# Varying an antibody Fv against a plasmid stabilization protein

Our target is a bacterial plasmid stabilization protein: MDKVAKALKKFSAGEQSKIKKLLIRLKTGVLKDLDLKKLKGYDDIFRVRKGKIRILYKVNENNEIYILAIERRSDNIYNLK

Our starting antibody Fv, with each chain numbered sequentially: VH: QVQLQESGPGLVKPSETLSLTCTVSGFPVSKSFWHWVRQAPGKGLEWLGVIKPGNITYYNTPFTSRLTISVDTSKNQFSLKLSSVTAADTAVYYCARQVRLSIRHWGQGTLVTVSS VL: EIVLTQSPDFQSVTPKEKVTITCRASQSVSNSLHWYQQKPDQSPKLLIKHASTLASGIPSRFSGSGSGTDFTLTINSLEAEDAATYYCQQLYDYPSTFGQGTKLEIK

Predicted structure:
Amino acid sequence: MDKVAKALKKFSAGEQSKIKKLLIRLKTGVLKDLDLKKLKGYDDIFRVRKGKIRILYKVNENNEIYILAIERRSDNIYNLK
Amino acid sequence: QVQLQESGPGLVKPSETLSLTCTVSGFPVSKSFWHWVRQAPGKGLEWLGVIKPGNITYYNTPFTSRLTISVDTSKNQFSLKLSSVTAADTAVYYCARQVRLSIRHWGQGTLVTVSS
Amino acid sequence: EIVLTQSPDFQSVTPKEKVTITCRASQSVSNSLHWYQQKPDQSPKLLIKHASTLASGIPSRFSGSGSGTDFTLTINSLEAEDAATYYCQQLYDYPSTFGQGTKLEIK
């Protein structure tokens, strides 16, 4: 959670609330209205978008979620590779 | 290597409860998303429900009042109970494991016939 | 509830030919659309995950494409062992749903 908490500091209180709701939905598998895609070249890395917010995350074989990045849509999230 | 095996009575009388168990080997039942899917003879696949870590369940809409999916961690099993069955509940029942947002492992299926 | 409609329901095909099966979702499922093969008296087998990613151990003649509402499964040089029923599934929203199936037979 340290990485998530640090990333949230970049966002307004309203945005932080939206992001926390998204994280719960990812962990519970409630994906309706989310633009979700598997990253090309990775079996276990996914990207979800909602509005201006983009979350990169890893899913292990236990279906546990590990957050890799939280960015605004136009940010450099895909250049981390 | 993860394997799933359905077990339970092959014949159930109308109005009674259909009860099936899926025995899981090679993976802890407490740590995955477990699905039940059925297929009536000559028909397509019908999703019944899922149970997740923390005993969180989602059921298909027609079954919300009749269906219970549960986990027994001591036996490494999960189970299905479907109450008040009719002939329309005759089907092959599959248990299945989800990996990374898709269903990867399936049991062999068990036919349950609902008949007098 | 998200309805998946497959086309065609049935197709009789000659070996070595290209086969295309479509799946249309009633609303966007992003790329959370998976394809399964089921041979008579067998369990379903995962072919394609996340619209276009080939599952482990699946021959490369199988491929998938699409995003949102329109998805395609392609078999690029059909073999006799490919005679089966094919299902699409969305795991995007609860309840999860399957398409009605497409049965392929070999001429």

Every structure and outcome here is computed from predictions of the binding interface, not measured.

## 1. Heavy F33W

We begin with heavy F33W, in CDR-H1. The verdict is a large predicted gain over the start, so this becomes our incumbent, the design to beat. Phenylalanine rests only against target N63. Tryptophan keeps that contact and also reaches target K27, T28 and G29. Its broader ring probably covers enough extra surface to outweigh the hydrogen bonds lost at heavy S32 and light S30.

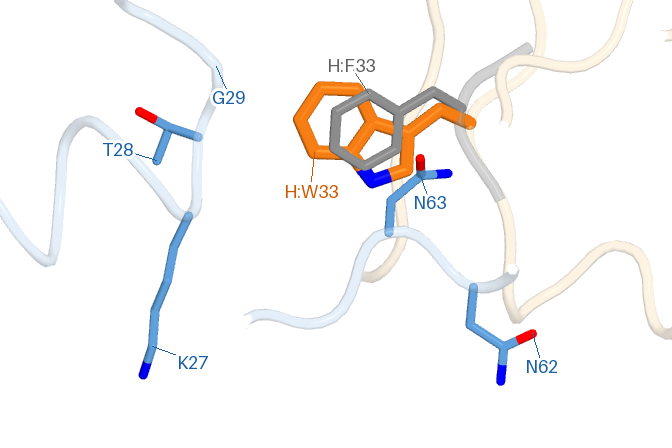
Heavy F33W, with the old side chain gray, the new one orange, and target K27, T28, G29, N62 and N63 blue. In every panel, a dashed line is a polar contact in that particular model; only those that persist from model to model count as bonds in the text.

## 2. Heavy L101I

Swapped into the incumbent, heavy L101I impairs predicted binding, so leucine stays. Both versions of this CDR-H3 residue lie against target F46, but with isoleucine, light H50 loses its contact with that ring. Branching closer to the backbone may disturb a patch that the two chains share.

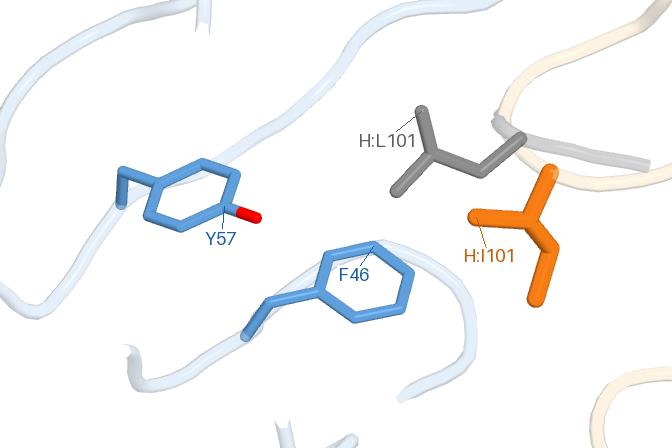
Heavy L101I beside target F46 and Y57.

## 3. Heavy R104W

The modeled complex suggests that heavy R104W leaves binding about the same, and we keep arginine. This CDR-H3 side chain goes from grazing target E61 to grazing target D43. Elsewhere, heavy W33 loses touch with target T28, and light Y92 loses a backbone hydrogen bond to target L31, at no evident cost.

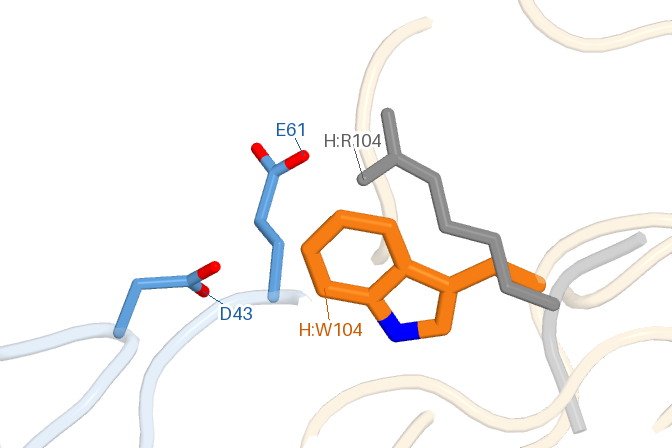
Heavy R104W near target D43 and E61.

## 4. Heavy R100P

Now the variant heavy R100P: a large loss in predicted affinity, so the incumbent stands. Consider how much this CDR-H3 arginine does. On the target, it forms a salt bridge with D43, lies along D44, V59 and N60, and hydrogen-bonds to the V59 backbone, while its own backbone bonds to N63.

The proline variant cannot be placed reliably on the target, so we have no new contacts to read. Proline lacks the charge, the reach and the backbone NH, and it restricts the loop's shape. Any of these could matter.

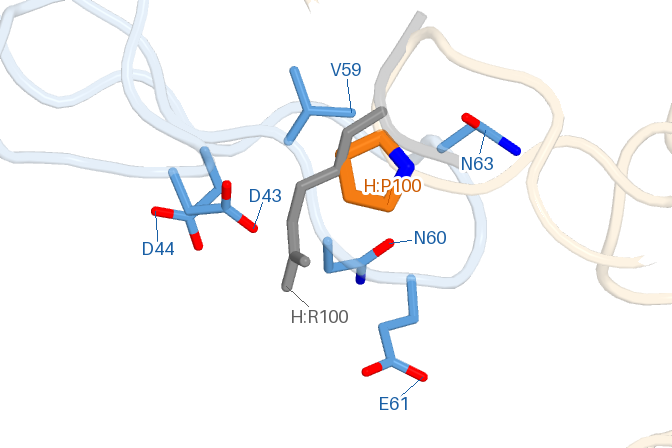
Heavy R100P with target D43, D44, V59, N60, E61 and N63.

## 5. Heavy K52T

Next we assess heavy K52T, in CDR-H2. The verdict is a predicted loss, and we set it aside. Lysine hydrogen-bonds to the backbone of target T28, whereas threonine, probably too short, makes no lasting contact. A new contact between light Y94 and target G29 does not make up the difference.

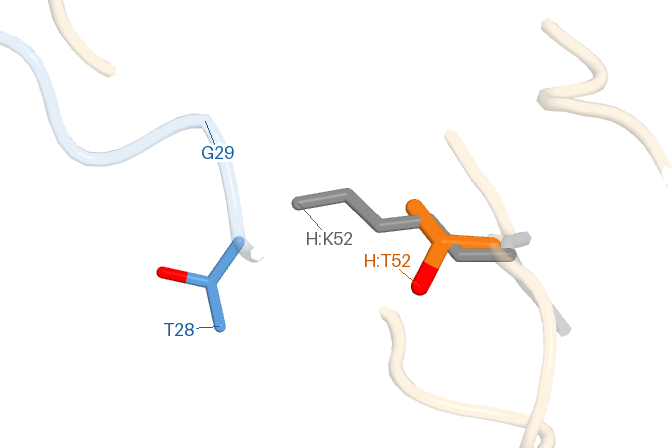
Heavy K52T near target T28 and G29.

## 6. Light N31Q

Placed in the incumbent, light N31Q boosts predicted binding, and we carry it forward. In CDR-L1, asparagine only brushes target L36, K37 and K38. Glutamine settles against K37, presumably because one extra methylene closes the gap to that strand while keeping a polar tip.

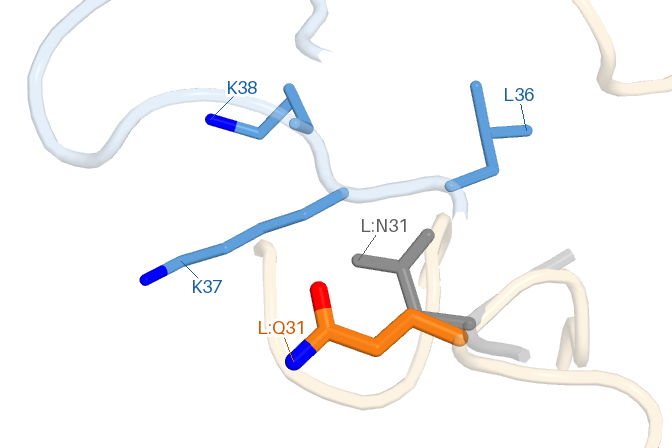
Light N31Q alongside target L36, K37 and K38.

## 7. Light S30R

One position earlier, the model suggests that light S30R loosens binding, so serine stays. Serine hydrogen-bonds to the backbone of target L36. Arginine gives that up to lean on target D35, and light D93 gains a salt bridge with target K32. A small, well-placed hydroxyl seems worth more here than both additions.

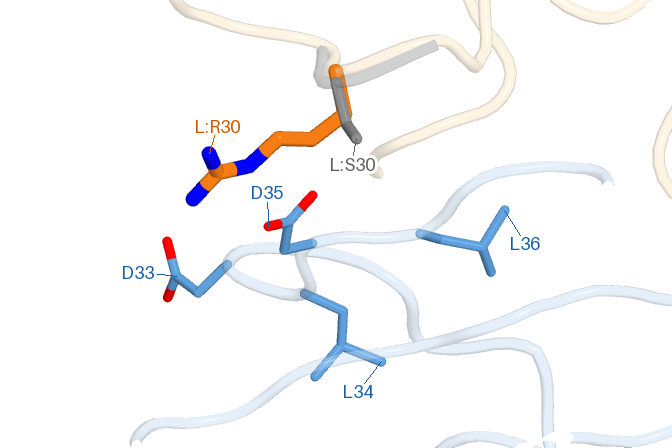
Light S30R with target D33, L34, D35 and L36.

## 8. Heavy W33L

The variant heavy W33L shows a large loss in computed affinity, and we keep tryptophan. Leucine still touches target N63 but gives up T28 and G29, while heavy V99 loses target E61. New contacts from light S30 and Q31 do not compensate. Being hydrophobic is apparently not enough at this position.

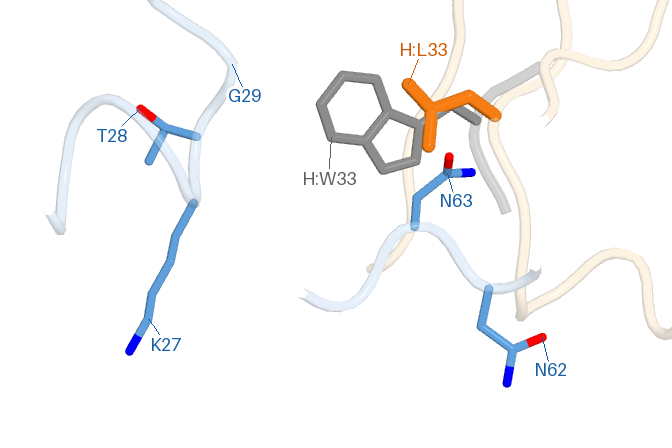
Heavy W33L with target K27, T28, G29, N62 and N63.

## 9. Light K49R

We turn to the framework mutation light K49R. The predicted verdict is neutral, so lysine stays. Both side chains form a salt bridge with target D43, and arginine adds packing and a hydrogen bond to its backbone. Heavy R97 and L101 gain contacts too, but heavy R100 loses its own bridge to target D43. The gains and the loss may cancel.

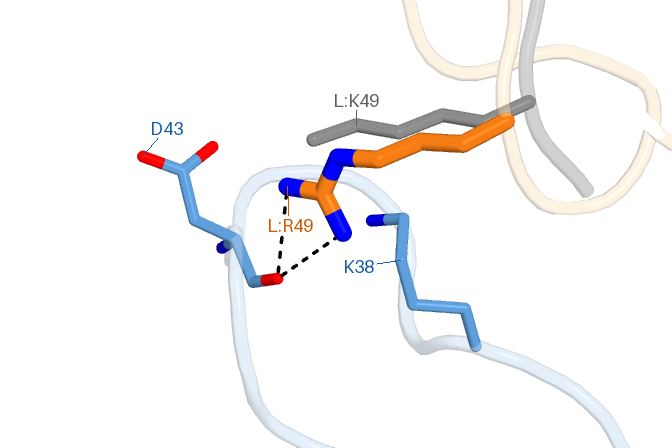
Light K49R near target K38 and D43.

## 10. Heavy L101T

Introduced into the incumbent, heavy L101T weakens predicted binding, and we drop it. Threonine touches target F46 just as leucine does, so the contacts alone do not explain the loss. Threonine and isoleucine both branch at the beta carbon, though, which hints that this shape fits poorly.

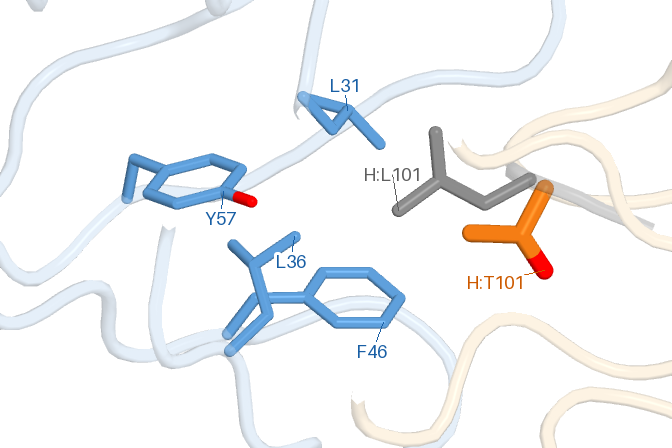
Heavy L101T among target L31, L36, F46 and Y57.

## 11. Heavy W33F

The modeled complex suggests that heavy W33F, a return to the starting residue, greatly loosens binding. Tryptophan stays. Phenylalanine holds target N63 but lets go of T28 and G29, although heavy S32 regains its hydrogen bond to N63. Leucine lost the same patch, which strengthens the case that tryptophan's reach is what matters.

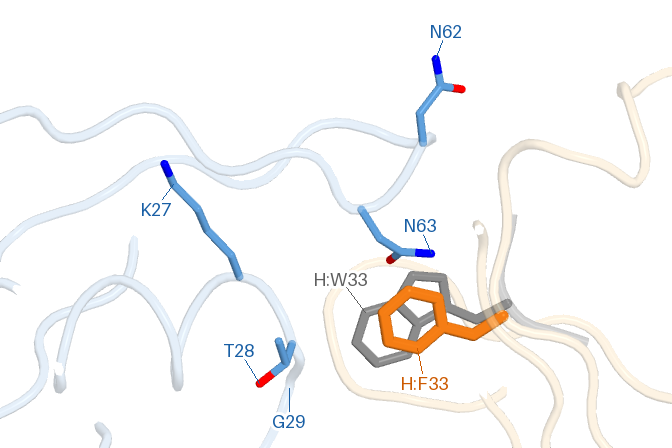
Heavy W33F with target K27, T28, G29, N62 and N63.

## 12. Heavy K52L

Now the variant heavy K52L: a gain in predicted affinity, and our new incumbent. Leucine trades lysine's hydrogen bond to the target T28 backbone for packing against that residue, and light Y94 now bonds to that backbone. Heavy W33 also picks up target K27, and light Y92 adds a backbone hydrogen bond with target K32, while light T53 loses its bond to target K38.

Recall that threonine also removed lysine's bond. The likely difference is that leucine is large enough to stay in contact while a neighbor takes over the polar job.

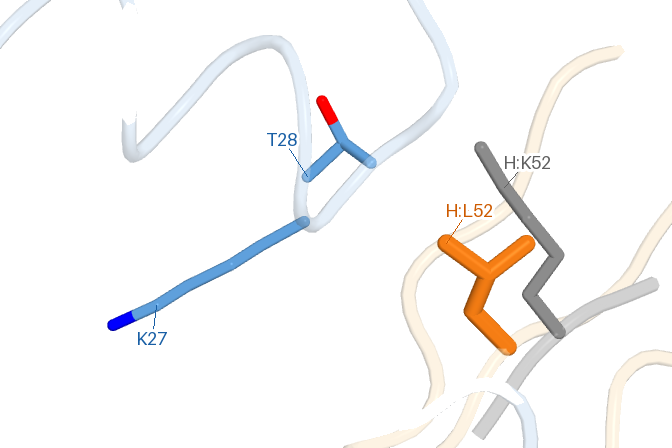
Heavy K52L beside target K27 and T28.

## 13. Heavy L52F

At the same position, we assess heavy L52F. The verdict is a large predicted loss, so we keep leucine. Both residues sit against target T28, and heavy L101 even gains target L36, so the contacts offer no explanation. Perhaps the rigid ring is too bulky for this space.

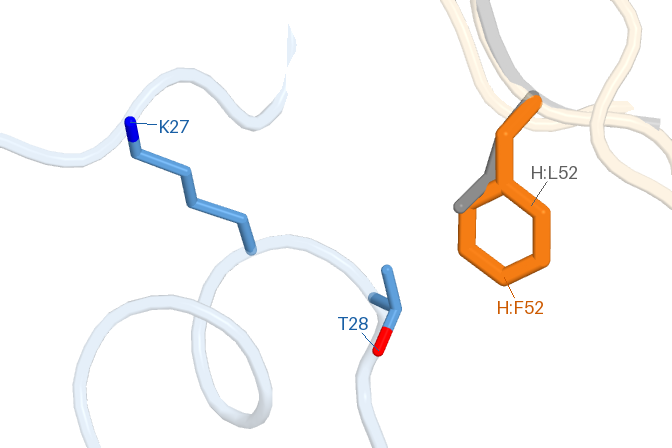
Heavy L52F beside target K27 and T28.

## 14. Light Q27E

Swapped into the incumbent, light Q27E leaves predicted binding essentially unchanged, and we do not adopt it. In CDR-L1, glutamine skims target K32, while glutamate forms a salt bridge with it. That attraction may only just repay the cost of drawing two charges away from water.

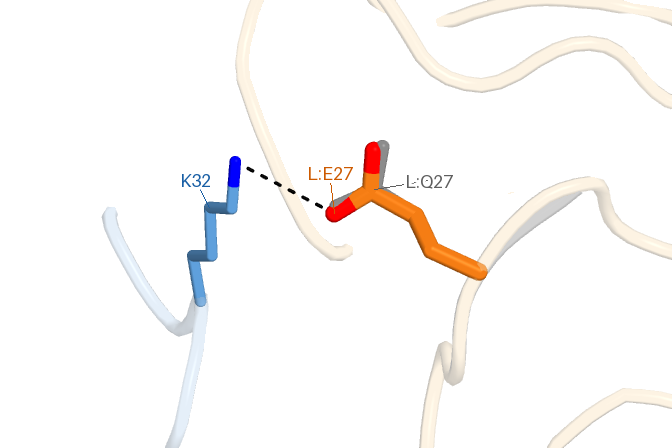
Light Q27E near target K32.

## 15. Heavy K31D

The model suggests that heavy K31D makes no real difference to binding, so the incumbent stands. Lysine and aspartate each make only glancing contact with target N62. This CDR-H1 side chain appears too peripheral for even a charge reversal to register.

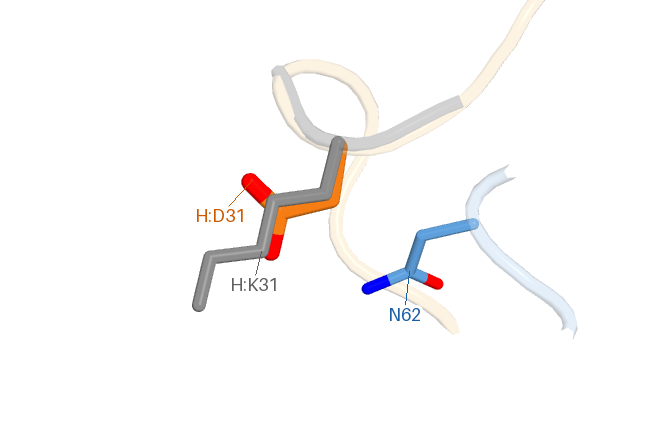
Heavy K31D near target N62.

## 16. Heavy Q98H

The variant heavy Q98H shows about the same computed affinity, and glutamine stays. This CDR-H3 residue hydrogen-bonds to target N63 through its backbone, which may be why either side chain serves. Heavy K31 gains contact with target N62 and heavy R104 forms a salt bridge with target E61, without clear benefit.

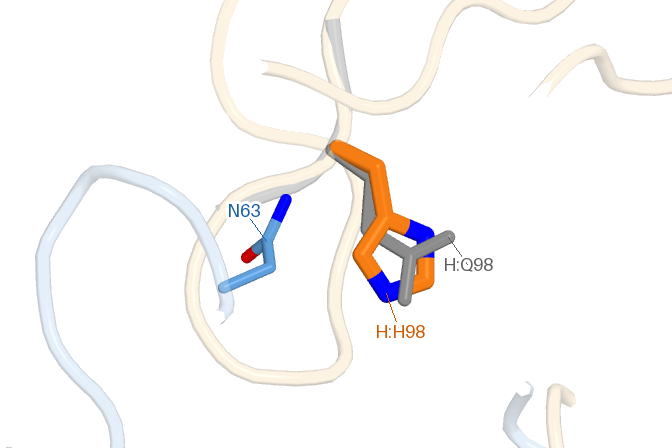
Heavy Q98H beside target N63.

## What this target wants

Our best design is heavy F33W + heavy K52L + light N31Q, predicted to bind far better than the start: VH: QVQLQESGPGLVKPSETLSLTCTVSGFPVSKSWWHWVRQAPGKGLEWLGVILPGNITYYNTPFTSRLTISVDTSKNQFSLKLSSVTAADTAVYYCARQVRLSIRHWGQGTLVTVSS VL: EIVLTQSPDFQSVTPKEKVTITCRASQSVSQSLHWYQQKPDQSPKLLIKHASTLASGIPSRFSGSGSGTDFTLTINSLEAEDAATYYCQQLYDYPSTFGQGTKLEIK

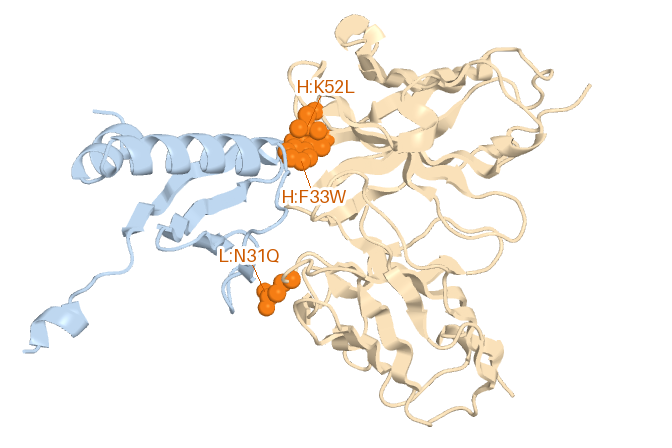
The whole final complex, with the target pale blue, the binder pale orange, and the side chains changed by heavy F33W + heavy K52L + light N31Q as orange spheres.

So what do the predictions favor? At heavy 33, they favor tryptophan, broad enough to span from target N63 to K27, T28 and G29. At heavy 52, they favor a medium-sized aliphatic residue, leucine, against target T28. In CDR-H3, they keep heavy R100 for its salt bridges and hydrogen bonds, and heavy L101 against target F46.

On the light chain, they favor a small serine at 30, bonding to the target L36 backbone, and the longer glutamine at 31, reaching target K37. Light Y92 also grips the target from L31 to L34, though no trial tests it.

The predictions argue against smaller residues at heavy 33, threonine or phenylalanine at heavy 52, proline at heavy 100, beta branching at heavy 101 and arginine at light 30. Extra salt bridges bring no clear predicted gain in these variants, so start with side chains whose size and shape fit the surface.